Point mutations in a minibinder against a bacterial sugar N-acetyltransferase

The starting design is a 90-residue minibinder that lays its first strand and second helix against a bacterial UDP-2-acetamido-3-amino-2,3-dideoxy-D-glucuronate N-acetyltransferase. All structures and outcomes here are computed predictions, untested by experiment.

Target sequence: MEDGVFCGPSMVFTNIYNPRAEIGKMDQVRPTLVKKGATLGANCTIVCGHTIGSYAFIGAGAVVTKDVPDYALMVGNPARQIGWMCTCGERLNAALQCVVCKRKYEKVNEGLCPLNT

Starting binder: SRKFVKFPFNLLIVFDKKGKKSEINLGENSDFPKKEAIEILKEIIKLLKKAKKNGLTVKINGPESFETDDKKDIQELLKIFEEFLEKLQQ

Co-folded model of the target and the binder:
Amino acid sequence: MEDGVFCGPSMVFTNIYNPRAEIGKMDQVRPTLVKKGATLGANCTIVCGHTIGSYAFIGAGAVVTKDVPDYALMVGNPARQIGWMCTCGERLNAALQCVVCKRKYEKVNEGLCPLNT
Amino acid sequence: SRKFVKFPFNLLIVFDKKGKKSEINLGENSDFPKKEAIEILKEIIKLLKKAKKNGLTVKINGPESFETDDKKDIQELLKIFEEFLEKLQQ
Repeated sequence: MEDGVFCGPSMVFTNIYNPRAEIGKMDQVRPTLVKKGATLGANCTIVCGHTIGSYAFIGAGAVVTKDVPDYALMVGNPARQIGWMCTCGERLNAALQCVVCKRKYEKVNEGLCPLNT
Repeated sequence: SRKFVKFPFNLLIVFDKKGKKSEINLGENSDFPKKEAIEILKEIIKLLKKAKKNGLTVKINGPESFETDDKKDIQELLKIFEEFLEKLQQ
């Protein structure tokens, strides 16, 4: 059992996001890699085959159609990144700092990496 | 807090030509630590290779049931799982 990973009720893996495209009937069997600490909101949908980054936060009802960077806050259908989340569950400010727990982060590739954790 | 793999199905079955089943049953839990997922994928790939070689029927029960005896379909399944396994092992 992975510590720090939460899956909301009724999470689904599906290719119904674009039913007109031949997304490949086989795509519905693709496993999903969920990295440590990620939160998958209630009733979110992951289009199969995408990786959910460490400590990423997928909002309730979101439809994820691409790989999610580490620490990304994703919402909507299709899901879009609207910010970054601290490991404590609070949204980071523009300086990539959590004002609640004071953790700081730096950009690494498309995601974040904590400083001095 | 470790990586895990979510499989979008809980049962994969290969039927031999007499209808006898070989199966991989993940049960109610579709989430596995990386190490266990690697072993599950290896077993899935082994069964699918046998099914492709011998023209056997493969059934996968997930959100929708999927069944095929077409070698092209089975080769596509193999590609999916082999590519994912390679990703996990990097």

The binder's first strand makes backbone hydrogen bonds with target Thr32 and Val34, while its second helix covers target Met26, Val29, Pro31 and Leu33. Each step makes one mutation in the parent sequence, meaning the best design so far, and is judged against it.

The first step is Phe81Asp, in the second helix, and its effect is a large drop in predicted target engagement. The phenylalanine rests on target Val29 and Pro31, whereas the aspartate variant has no reliable pose. Burying a charge against these nonpolar residues is probably costly. Phe81 stays.

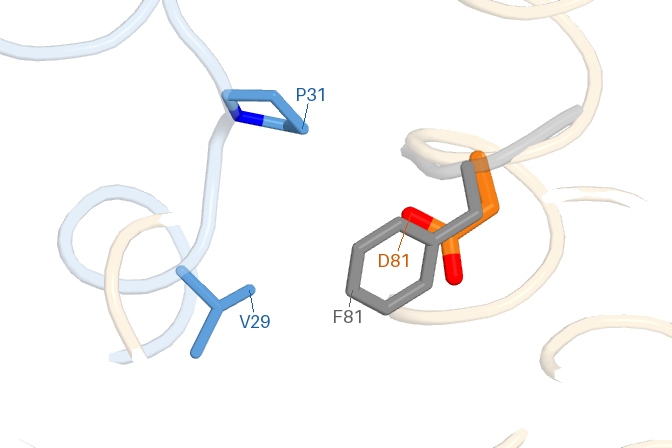
Phe81Asp laid onto the parent's pose near target Val29 and Pro31, with the old side chain gray, the new one orange and target residues blue. Each close-up shows one of several predicted models, with close polar atoms joined by dashes; the discussion ignores those that don't recur across predictions.

In the Phe84Trp variant, one turn along the helix, predicted recognition is poorer. Phe84 lies against target Pro31 and Leu33. Tryptophan may be too bulky for that spot, though the variant cannot be placed with enough certainty to tell. The parent sequence stands.

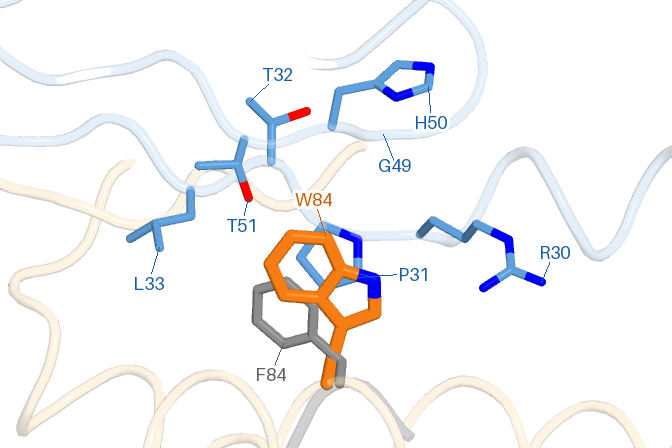
Phe84Trp with target Pro31, Leu33, Thr51 and their neighbors.

For this binder, Arg2Asn in the N-terminal loop is predicted to help binding greatly. The arginine only grazes target Glu2, Asp3, Val5 and Lys36. The asparagine settles against Lys36 and forms a backbone-to-backbone hydrogen bond with it, while binder Pro8 gains contact with target Cys48. Removing a positive charge near a lysine may let the loop approach. Asn2 is carried forward.

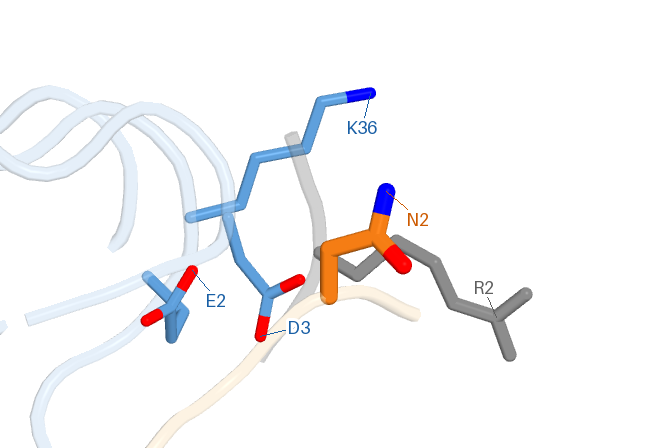
Arg2Asn beside target Glu2, Asp3 and Lys36.

As for Phe84Met, the modelled binder holds the target more loosely. Methionine still reaches target Pro31 and Leu33, and binder Asp73 gains a salt bridge to target Lys25, but binder Leu77 and Ile80 both come off target Val29. The phenyl ring may seat the helix better than a flexible chain does, and it is retained.

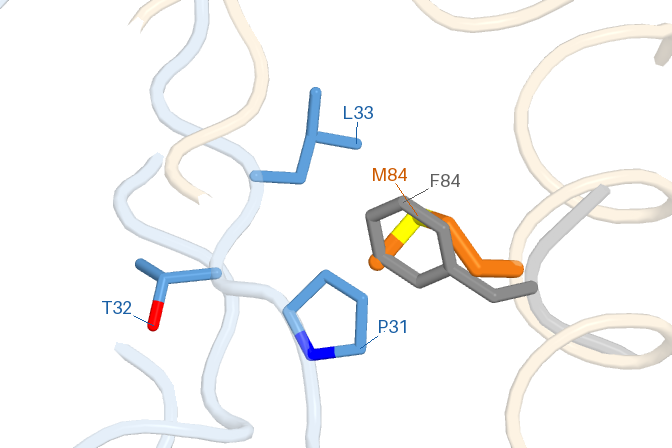
Phe84Met with target Pro31, Thr32 and Leu33.

With Lys3Asp, in the N-terminal loop, predicted binding improves. The lysine touches target Leu33 and Lys35, which puts like charges close together. Aspartate keeps those contacts and adds a hydrogen bond to the backbone of target Lys36, and binder Phe66 picks up target Lys25. The charge reversal and new bond plausibly account for the gain. Asp3 joins the parent sequence.

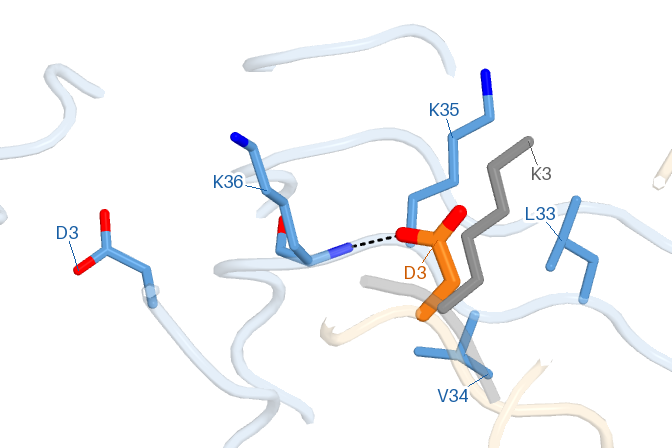
Lys3Asp alongside target Leu33, Val34, Lys35 and Lys36.

Consider Glu76Lys, in the second helix, which worsens computed binding. Both side chains lean on target Met26, so the contacts do not explain the result. An unfavorable shift in local charge is one possibility. Glu76 stays.

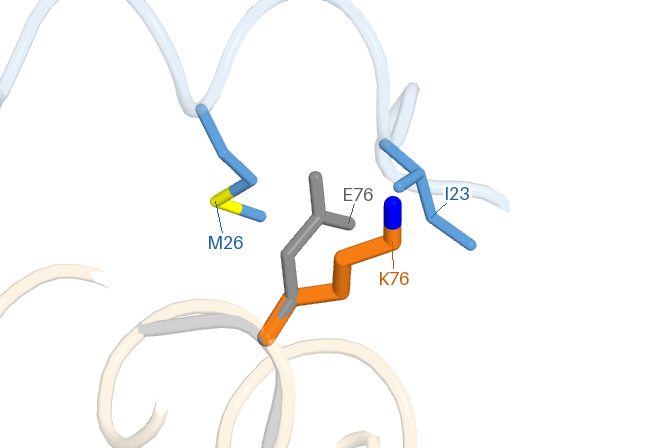
Glu76Lys near target Ile23 and Met26, with the parent binder laid onto the new pose.

The effect of Phe81Val is to reduce predicted engagement. Valine is hydrophobic but does not maintain the ring's contacts with target Val29 and Pro31. Other contacts shuffle, with binder Pro8 trading target Cys48 for Pro31, and binder Phe66 trading target Lys25 for Val29. Together with the aspartate result, this suggests that position 81 needs reach as well as nonpolar character. The mutation is dropped.

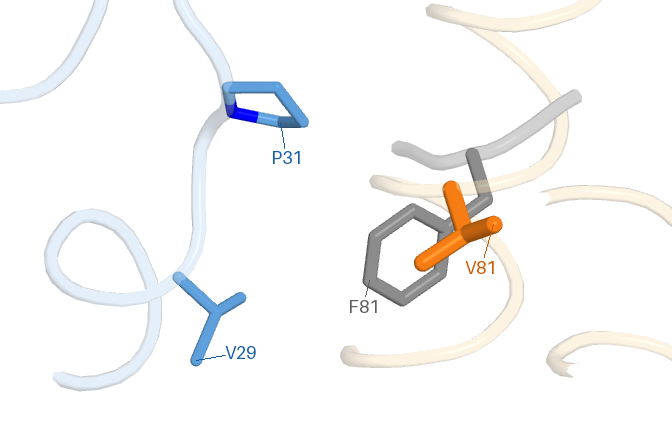
Phe81Val with target Val29 and Pro31.

In the Asn2Arg variant, which restores the starting residue, predicted recognition is intact. In the current parent, Asn2 touches target Asp3, Gly4 and Lys36. Arginine instead makes a backbone hydrogen bond with target Asp3, and binder Phe4 gains target Met1. Why does this exchange matter so much earlier and so little now? Perhaps the binder's own Asp3 now anchors the loop and offsets the arginine's charge. Asn2 remains.

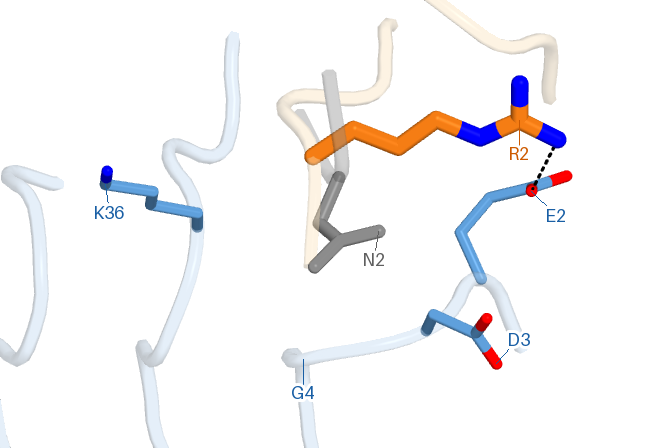
Asn2Arg beside target Glu2, Asp3, Gly4 and Lys36.

With Val5Thr, in the first strand, modelled binding worsens. Either residue only brushes target Pro31, Thr32 and Leu33, but contacts disappear elsewhere: binder Asn2 leaves target Asp3, binder Phe4 leaves target Phe13, and binder Phe66 leaves target Lys25. Swapping a methyl for a hydroxyl may act indirectly, by changing how the strand sits in the binder. Val5 is kept.

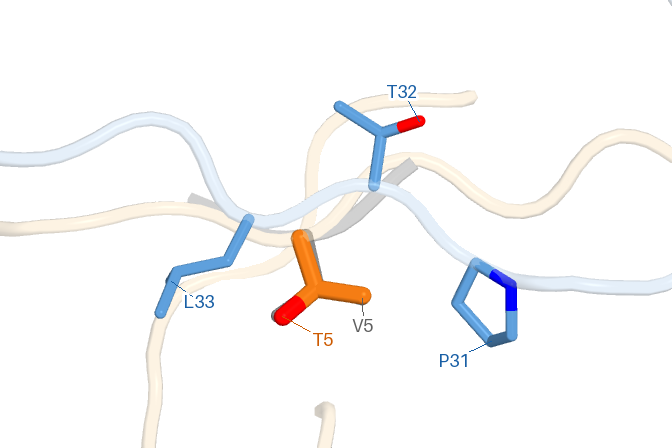
Val5Thr with target Pro31, Thr32 and Leu33.

For this binder, Phe4Leu is predicted to be neutral. The ring touches target Val5, Cys7, Phe13 and Val34, and of these leucine packs only against Val5. The backbone hydrogen bond with Val34 survives, which suggests that strand pairing matters more here than the full spread of the ring. The parent keeps Phe4.

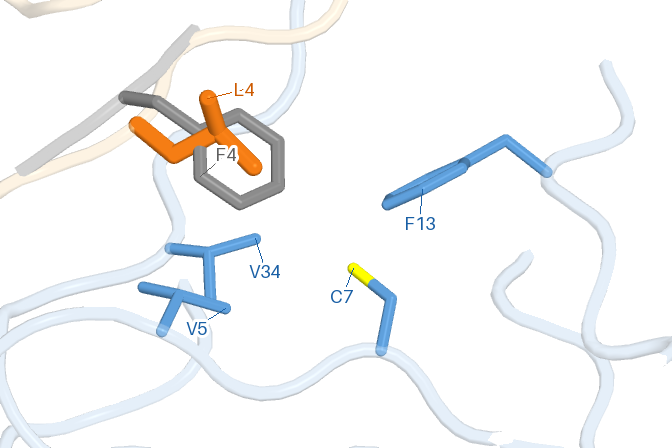
Phe4Leu among target Val5, Cys7, Phe13 and Val34.

As for Phe66Tyr, in the sixth strand, the variant is expected to bind about as well as the parent sequence. Tyrosine gives up the contact with target Lys25 but still covers target Met26, a job that either aromatic ring appears able to do. Phe66 stays.

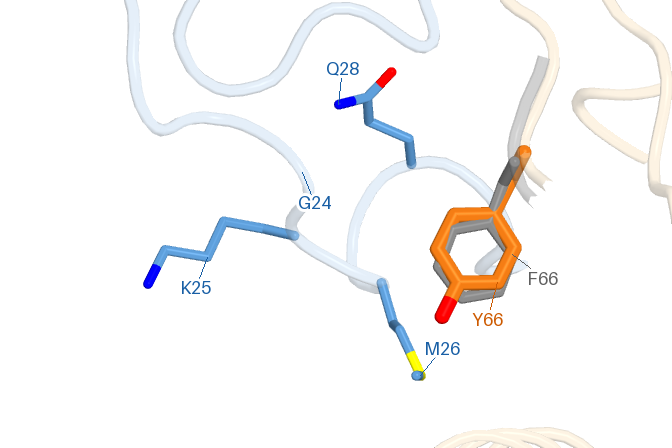
Phe66Tyr near target Gly24, Lys25, Met26 and Gln28.

With Asp31Met, in the fourth strand, predicted binding improves. The aspartate has no lasting contact with the target, whereas methionine reaches target Phe13. Binder Phe4 meanwhile gains target Met1 and stops packing against Phe13 and Val34, and binder Phe84 loses target Thr32. A long nonpolar side chain is probably a better neighbor for the Phe13 ring than a short charged one. Met31 is carried forward.

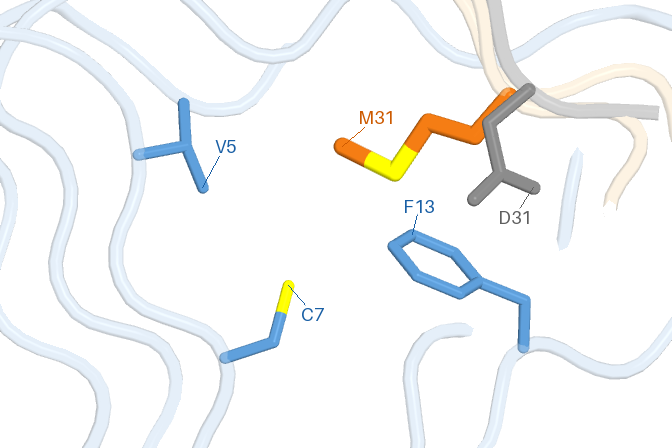
Asp31Met with target Val5, Cys7 and Phe13.

Consider Asp3Trp, which makes computed binding much worse. Tryptophan lies against target Leu33 as well as Lys35, but the aspartate's hydrogen bond to the Lys36 backbone is gone, along with its negative charge. The added nonpolar contact apparently cannot make up for them. The binder keeps Asp3.

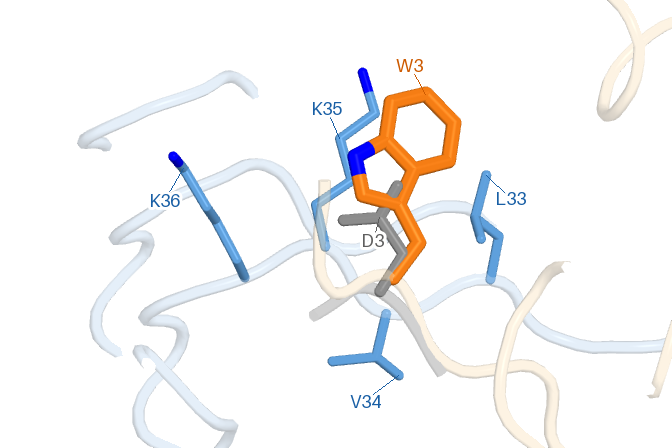
Asp3Trp alongside target Leu33, Val34, Lys35 and Lys36.

The effect of Ile60Asp, in the fifth strand, is weaker predicted engagement. Isoleucine sits against target Val29, while aspartate finds no stable partner. The binder shifts on the target, with its Ile80 losing Val29 and its Phe4 losing Met1. A charge seems poorly tolerated in the hydrophobic cluster around Val29. Ile60 is retained.

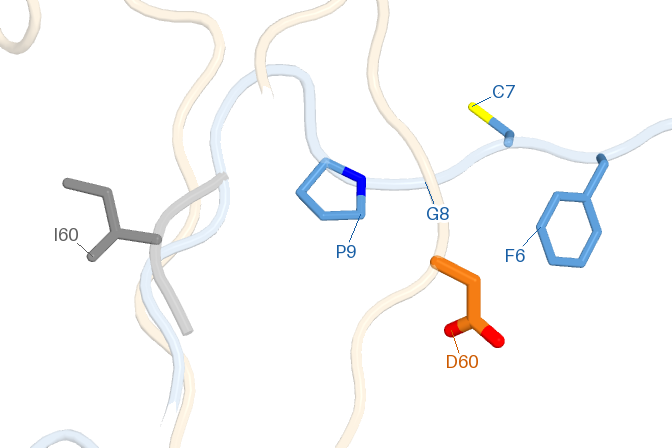
Ile60Asp with target Phe6, Cys7, Gly8 and Pro9, the parent binder laid onto the new pose.

In the Ile80Gln variant, back in the second helix, predicted recognition is poorer. Isoleucine spans target Met26, Val29 and Arg30. Glutamine touches only Arg30, though it also forms a hydrogen bond to it. That bond is probably worth less than the lost hydrophobic packing, and Ile80 stays.

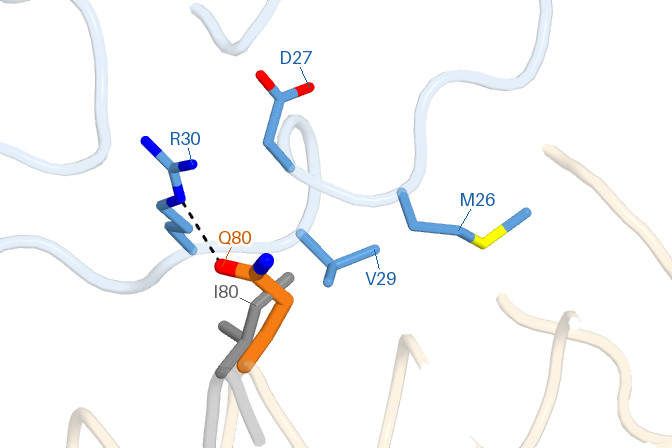
Ile80Gln near target Met26, Asp27, Val29 and Arg30.

For this binder, Asp3Tyr is predicted to hinder binding severely. Like tryptophan, tyrosine contacts target Leu33 and Lys35 and lacks the aspartate's hydrogen bond to Lys36. Binder Asn2 regains its backbone bond with Lys36 and binder Phe66 reaches target Val29, without rescuing the variant. Both aromatic results point to a preference for a small acidic residue, so Asp3 remains.

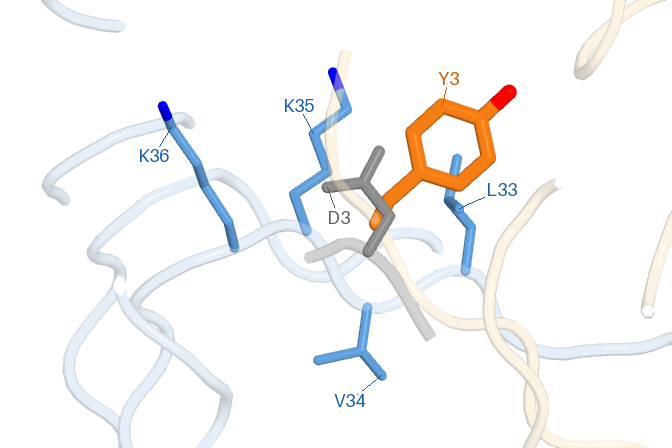
Asp3Tyr alongside target Leu33, Val34, Lys35 and Lys36.

As for Glu64Thr, in a binder loop, modelled binding is about the same as the parent's. Threonine keeps the contact with target Ile16 and adds hydrogen bonds to target Asn15 and Gln28, while binder Phe4 loses target Met1. The new bonds may do little more than replace bonds to water. The mutation is not taken up.

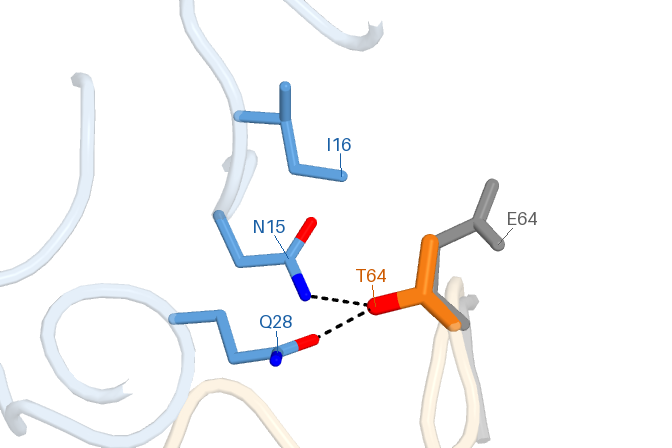
Glu64Thr with target Asn15, Ile16 and Gln28.

The best design overall carries Arg2Asn, Lys3Asp and Asp31Met. It ranks far above the start in the predictions, and its interface is modelled with confidence.

Final binder: SNDFVKFPFNLLIVFDKKGKKSEINLGENSMFPKKEAIEILKEIIKLLKKAKKNGLTVKINGPESFETDDKKDIQELLKIFEEFLEKLQQ

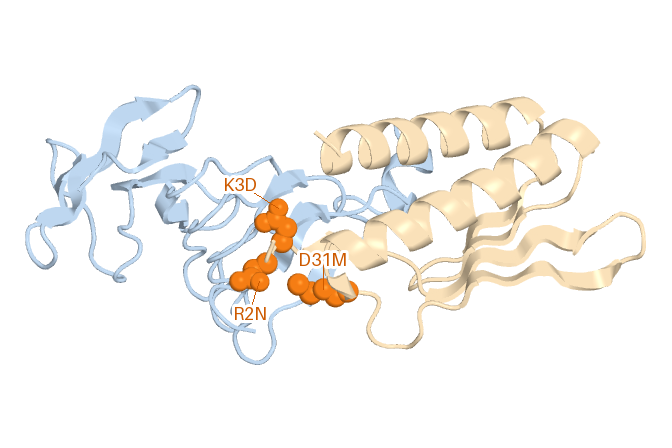
The final complex, with the target pale blue, the binder pale orange and the side chains that differ from the start as orange spheres.

Against this target, the predictions favor a well-fitted hydrophobic face over target Met26, Val29, Pro31 and Leu33. Binder Ile60, Ile80, Phe81 and Phe84 carry that face, with contacts from Phe66 and the untested Leu77 and Leu88. Shape counts too: phenylalanine does better than valine at 81 and better than methionine or tryptophan at 84, while position 66 accepts phenylalanine or tyrosine.

Along the target's strand, the favored design pairs binder positions 4 and 6 with the backbone of target Val34 and Thr32. Position 4 can be phenylalanine or leucine, and position 5 prefers valine to threonine. The predictions also favor aspartate at binder position 3, next to target Lys35 and Lys36, and methionine at binder position 31, against target Phe13. Asparagine at position 2 is far better than arginine when position 3 is lysine, but either serves once the aspartate is there.

The changes to avoid, by these predictions, are lysine or a large aromatic at binder position 3, lysine at 76, and charged or polar residues in the cluster around target Val29. Extra hydrogen bonds alone bring no modelled gain at position 64, and at position 80 one comes with a net loss when it replaces nonpolar packing.